# Side-chain replacements in a minibinder against a BlaI/MecI/CopY family regulator

The site on this BlaI/MecI/CopY family transcriptional regulator posed a problem of mixed chemistry. Its helices presented leucine, valine and isoleucine side chains among acidic, basic and amide groups. A binder had to cover the greasy surface without stripping water from charges for which it offered no partner.

Target sequence: MPRSPDAPKPTPAELDLLQVLWPLGAATAKQVHEAMLPQRPDVTYATVLRLMQVMHGKGLLSRDESERSHVYAPVHERDALQTNLLQDLMQRAFSGSAKALVLAALKSGISKKERDEIEQLLKDEDKR

Starting binder sequence: GRAEERARLQRIIGFLSALIEVYSRAKLREGQAIASLKAQIEAETDGGEKRRLQEARARHLREYDELTMGIFALETIRAAARKRLAAL

Backbone model:
Amino acid sequence: MPRSPDAPKPTPAELDLLQVLWPLGAATAKQVHEAMLPQRPDVTYATVLRLMQVMHGKGLLSRDESERSHVYAPVHERDALQTNLLQDLMQRAFSGSAKALVLAALKSGISKKERDEIEQLLKDEDKR
Amino acid sequence: GRAEERARLQRIIGFLSALIEVYSRAKLREGQAIASLKAQIEAETDGGEKRRLQEARARHLREYDELTMGIFALETIRAAARKRLAAL
């Protein structure tokens, strides 16, 4: 299936924000900031607001301006972005760093500690 | 056959879930390192040492970003495997 040429690809920071926003559905910058703190305790409200404004201008977020605190929502659902990435993977057109990470994980290159942790997680999943 | 495909998909999903968990923990550690270095940079008064701390923070941020993109790619593959499994 062809890629949509007008679906912008998020940067890592934008994807990180979307991972928080998709479960919320729609949120103010304050709500997004609070949800990002567990992963990024250093991020400021001003930085999150600025990023969301940039994402709105790029077409990644919609903005409802009917309230004093603007409410943002993702323009693209997680499934839509995942479908685009899957098509890239099937056509072997990975991004350089993401491709390297996935290939290293699948072939080898994990530490003994990480391998032991994966084995334990798989044992726990098997018992379910 | 169908039973064999189901078993392969289940193993793939399990393996990917374990990788995502390990890499998610690494991403959390990188985020904590980024925050710790920000505090150290803000407290540092020597320009040379401040520059060294900023370079270290940038390295951790690059790793954090790589993990973000890689985890999403792994989640995408897992989602495709789950969808195929559900269709069997």

The binder, an 88-residue miniprotein, met the target with two helices. Each variant made one replacement in the working design, meaning the best design up to that point, and was compared with it. All structures and changes in binding described here were computed, and none was measured.

## 1. L19->W

Binder L19, in the first helix, rested against target A105. With tryptophan there, predicted affinity rose, and the variant became the working design. W19 kept the A105 contact and reached target S108, both packing against it and forming a hydrogen bond. Nearby, binder Y23 gave up target A105 and gained a hydrogen bond to the backbone of target L101, which binder L67 now touched too. The larger ring probably helped by covering more of this helix while supplying a polar partner.

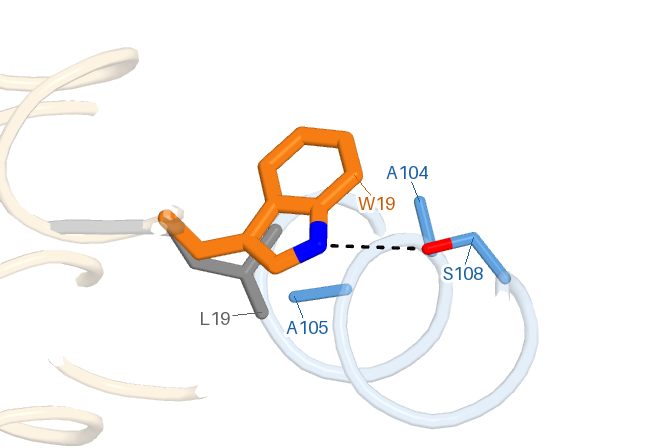
L19->W, with the old binder laid onto the new pose, the old side chain in gray, the new one in orange, and target A104, A105 and S108 in blue. Dashes in these pictures mark polar contacts in a single prediction; the text goes by what most predictions agree on, which may be fewer bonds.

## 2. E75->T

In the second helix, binder E75 formed a hydrogen bond with target Q19. The threonine variant ranked about the same and was not kept. T75 only grazed target Q82, while a salt bridge appeared between binder R84 and target D124. Either the Q19 bond was worth little or the new pairing offset its loss.

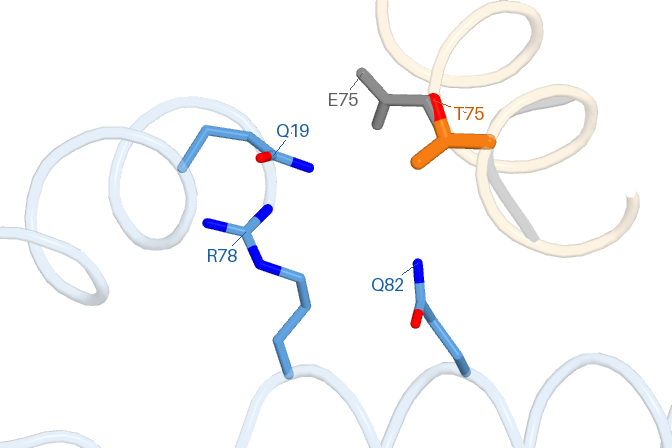
E75->T beside target Q19, R78 and Q82.

## 3. I77->E

Binder I77, in the second helix, lay against target I118. Glutamate made a far poorer predicted binder, so isoleucine stayed. The variant could not be placed reliably on the target, leaving no new contacts to interpret. The likely cost was that of pushing a carboxylate, which needs water or polar partners, into a hydrophobic patch.

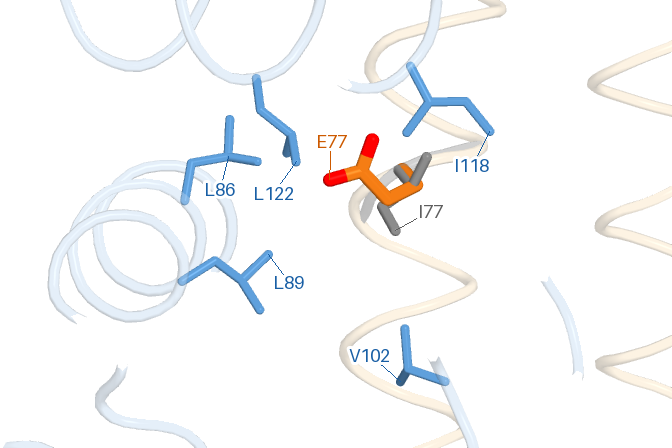
I77->E, with the variant laid onto the earlier design's pose, among target L86, L89, V102, I118 and L122.

## 4. Y64->T

Binder Y64, also in the second helix, leaned on target D16 and R40 and hydrogen-bonded to D16. The predicted effect of threonine was negative, and the replacement was dropped. T64 still touched R40 but no longer reached D16. Several other contacts shifted, and the hydrogen bond from binder W19 to target S108 disappeared. Threonine was probably too short to span both charged residues as tyrosine had.

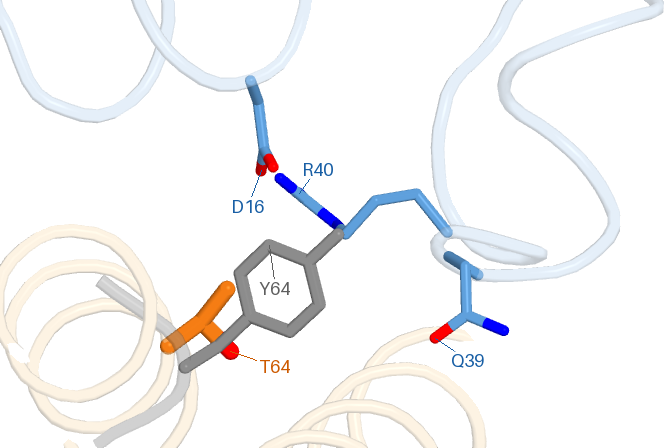
Y64->T with target D16, Q39 and R40.

## 5. T68->D

One turn along, binder T68 sat against target L15 and D16. With aspartate, the variant ranked far worse and was set aside. No dependable bound arrangement emerged. A negative charge here would have faced both a leucine and another carboxylate, so desolvation and repulsion were plausible causes.

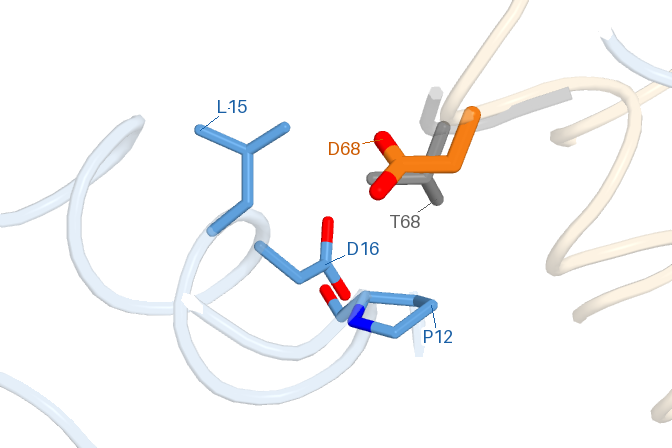
T68->D, with the variant superimposed on the earlier design's pose, near target P12, L15 and D16.

## 6. K27->R

From the first helix, binder K27 made a salt bridge to target D16. Predicted affinity fell with arginine, and lysine was retained. R27 preserved the bridge and added a hydrogen bond to target Q39, while binder E75 lost its bond to target Q19. These contacts did not readily explain the result, especially as E75->T had shed that same bond without penalty. The bulkier guanidinium group may simply have fitted less well.

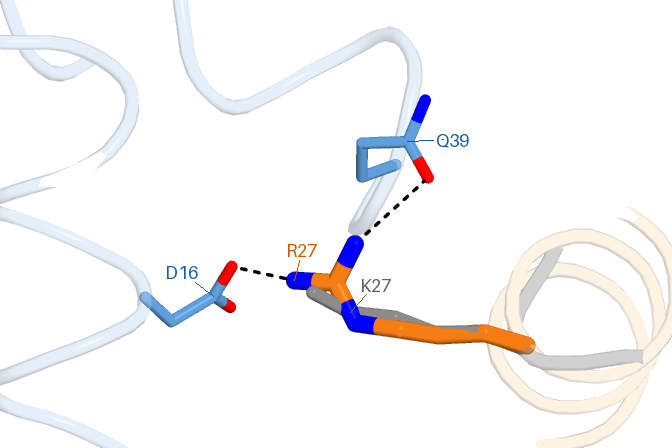
K27->R next to target D16 and Q39.

## 7. D65->V

Binder D65, in the second helix, touched target P12. The valine variant was expected to be a much weaker binder and went no further. V65 still met P12, but binder T68 lost target L15 and binder F72 lost target L85. A branched side chain close to the backbone may have disturbed how the helix sat, although the contacts alone hardly accounted for so large an effect.

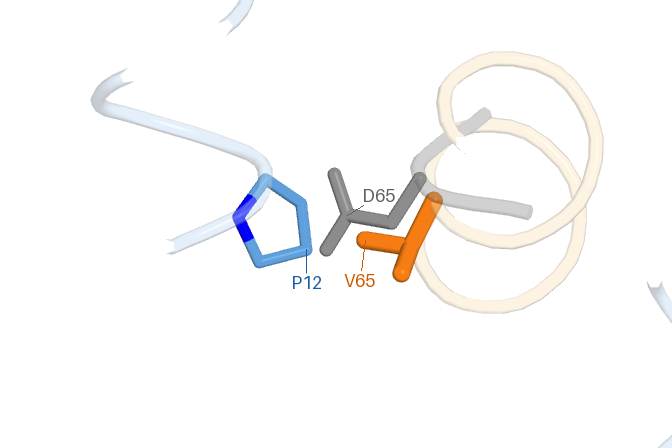
D65->V beside target P12.

## 8. Y64->Q

Glutamine replaced binder Y64, the tyrosine that spanned target D16 and R40. This gave a poorer predicted binder, and the working design kept Y64. Q64 hydrogen-bonded to target R40 and D42 but lost D16. Meanwhile, target D42 lost its salt bridge with binder R57 and its backbone hydrogen bond with binder K38. Both threonine and glutamine thus gave up the ring and its direct hold on D16, suggesting that these mattered more than new polar contacts.

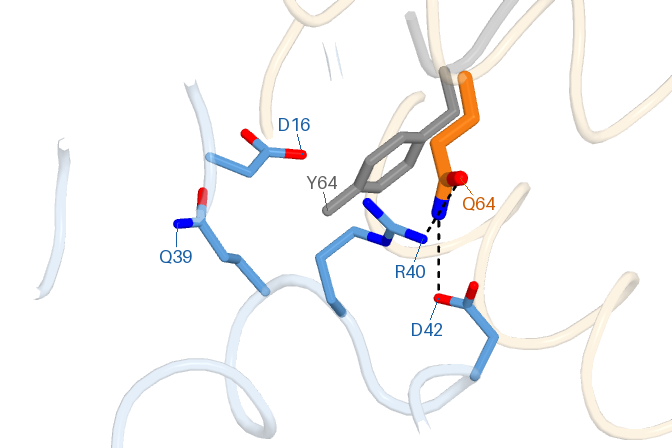
Y64->Q among target D16, Q39, R40 and D42.

## 9. L74->P

Binder L74, within the second helix, nestled against target V102 and A105. Proline had a strongly negative predicted effect and was discarded. P74 made no lasting target contact, and in the first helix binder L9, I12 and F15 lost target L121, E114 and G109, respectively. Proline lacks the amide hydrogen needed for helical hydrogen bonding, so a distortion spreading to the neighbouring helix was a reasonable explanation.

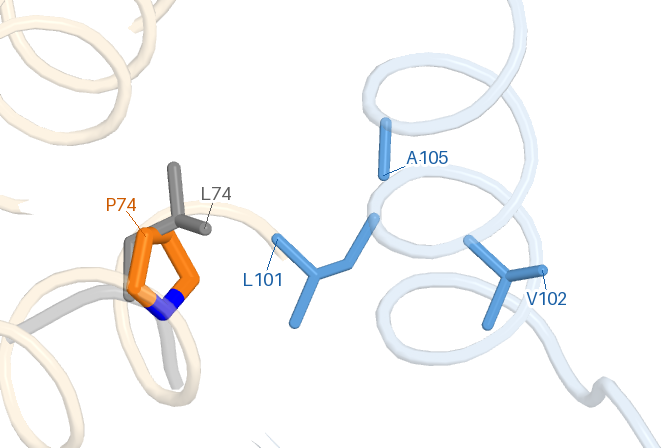
L74->P with target L101, V102 and A105.

## 10. T68->V

Valine took the place of binder T68, which lay against target L15 and D16. The variant ranked better and became the working design, now carrying W19 and V68. The valine kept both contacts and added target P12. It has nearly the shape of threonine, with a methyl in place of the hydroxyl. Together with the aspartate result, this suggested a spot that preferred a nonpolar group despite the nearby D16.

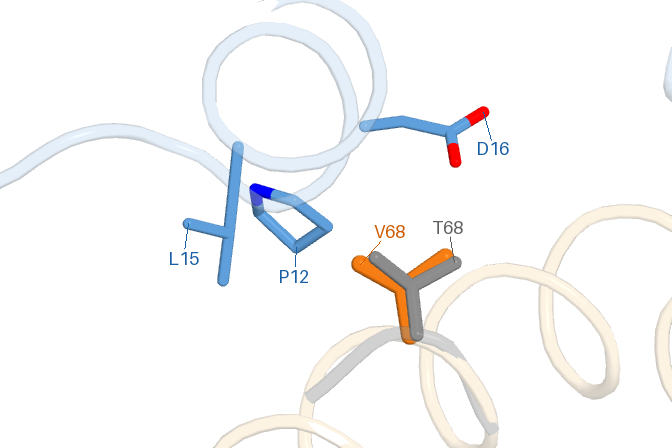
T68->V against target P12, L15 and D16.

## 11. V22->R

Binder V22, in the first helix, had no consistent contact with the target. Arginine gave a better predicted binder, so R22 joined W19 and V68 in the working design. It made no consistent contact either, and the interface offered no explanation. Arginine's greater helix propensity or its comfort in water might have contributed.

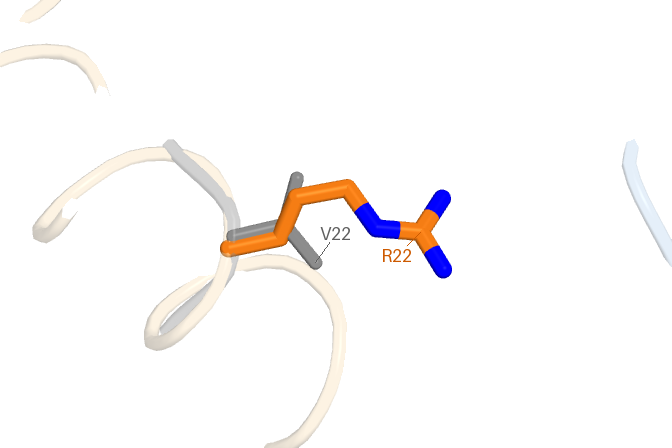
V22->R, with no target residue close enough to be drawn.

## 12. E5->R

Near the start of the first helix, binder E5 sat close to the like charge of target E117. Reversing the charge left predicted affinity essentially unchanged, and E5 stayed. R5 found no stable partner on the target. The original repulsion was probably mild, as is common where water screens the edge of an interface.

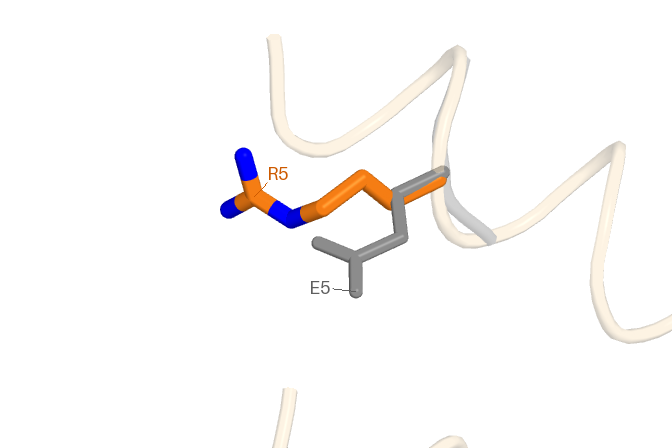
E5->R, with the old binder laid onto the new pose and no target residue near enough to show.

## 13. F15->T

Binder F15, in the first helix, covered target A105, G109 and I110. The predicted effect of threonine was roughly neutral, and it was not adopted. T15 retained only I110, while binder R84 paired with target D124. The ring seemed less important than its contacts implied, unless the distant salt bridge compensated.

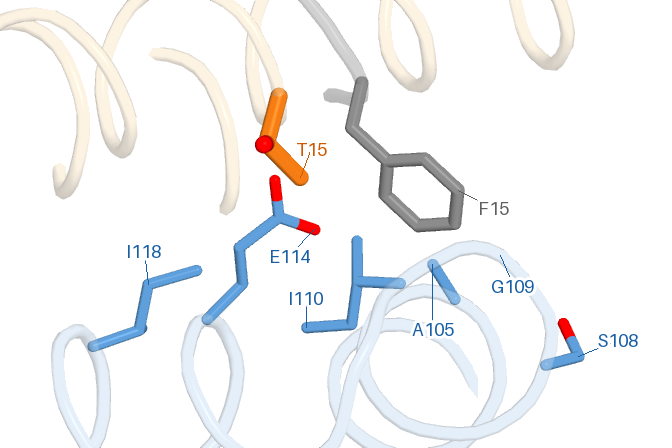
F15->T with target A105, S108, G109, I110, E114 and I118.

## 14. E66->H

Binder E66, in the second helix, touched S97 in a target loop. The histidine variant ranked about level with the working design, which stood unchanged. H66 had no persistent target contact, and binder L28 slipped away from target Q39. Neither contact appeared to contribute much.

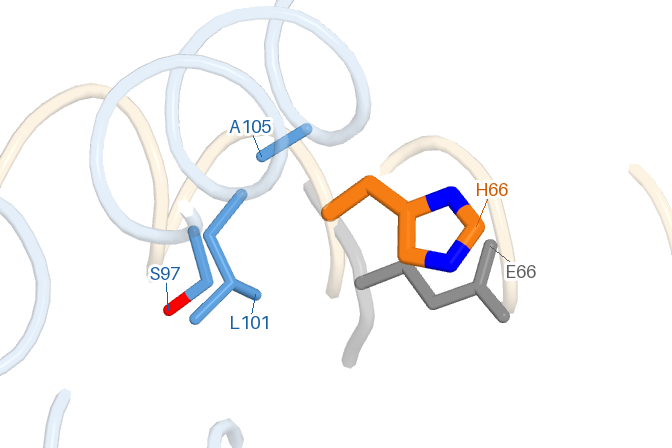
E66->H near target S97, L101 and A105.

## 15. E66->Q

The same binder glutamate, beside target S97, was exchanged for its amide. Predicted affinity held about steady, and E66 remained. Q66 preserved the S97 contact without the charge. Taken with histidine, this suggested that the position had no particular need for an acid.

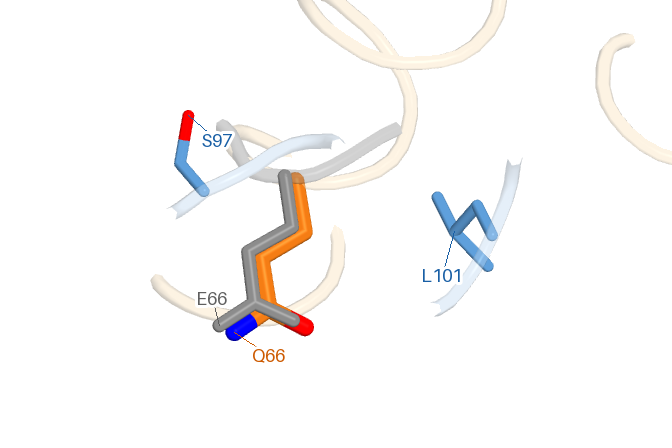
E66->Q near target S97 and L101.

## 16. L74->V

Valine shortened binder L74, which contacted target V102 and A105. The result was a comparable predicted binder, and it was not carried forward. V74 no longer held the target steadily, and the bridge from binder R84 to target D124 appeared again. Since valine and proline both lost the local packing, proline's large penalty more likely came from its effect on the backbone.

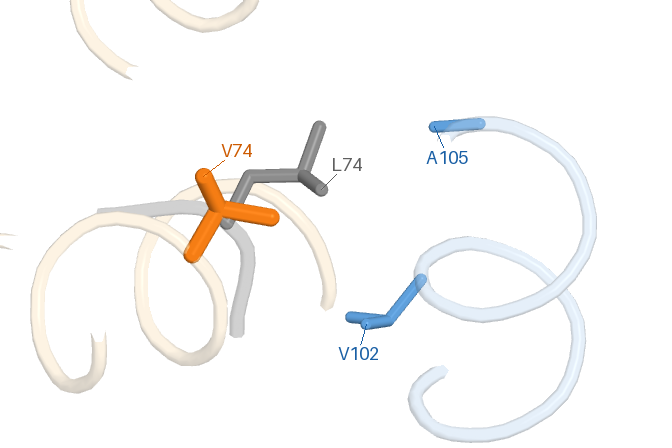
L74->V beside target V102 and A105.

## 17. L9->V

Binder L9, early in the first helix, only brushed target E117 and L121. With valine the design ranked much the same, so leucine was left in place. V9 made no regular target contact, and binder I12 lost target E117. This fringe of the interface probably bore little load.

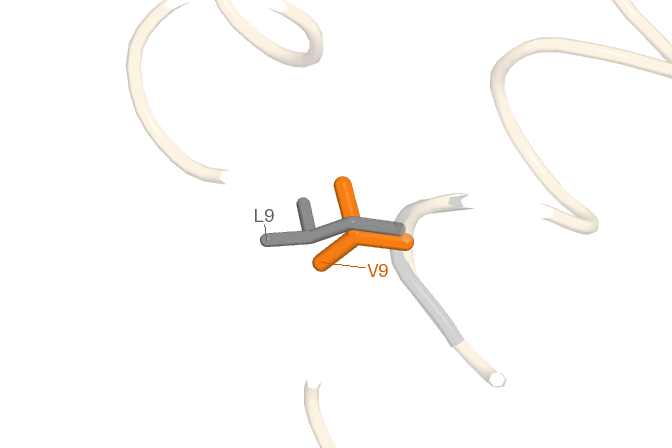
L9->V, with the old binder laid onto the new pose and no target residue within drawing range.

## The final design and what this target wants

The best design overall carried L19->W/V22->R/T68->V. It ranked far better than the start, and its interface was predicted with confidence.

Final binder sequence: GRAEERARLQRIIGFLSAWIERYSRAKLREGQAIASLKAQIEAETDGGEKRRLQEARARHLREYDELVMGIFALETIRAAARKRLAAL

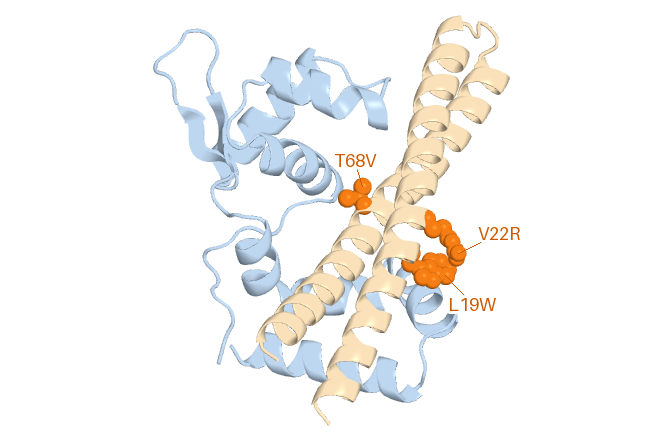
The whole final complex, with the target in pale blue, the binder in pale orange and the side chains that differ from the start as orange spheres.

The predictions favored a close fit around target P12, L15, D16 and R40. On the binder, that meant a compact nonpolar valine at 68, a tyrosine at 64 that could both pack and hydrogen-bond, lysine over arginine at 27, and aspartate over valine at 65. Binder M69 and F72 also covered target L15, but were never varied.

Elsewhere they favored a large aromatic with a hydrogen-bond donor at binder 19, facing target A105 and S108, and a hydrophobic residue at binder 77, facing target I118 and L122. Arginine was preferred to valine at binder 22 for no visible interfacial reason. Binder positions 5, 9, 15, 66 and 75 tolerated the replacements tried, and 74 accepted valine.

The predictions argued against carboxylates at binder 68 and 77 and against proline within the second helix at 74. They also cautioned against judging a side chain by its new hydrogen bonds alone, since binder R27 and Q64 each made new ones and still ranked worse.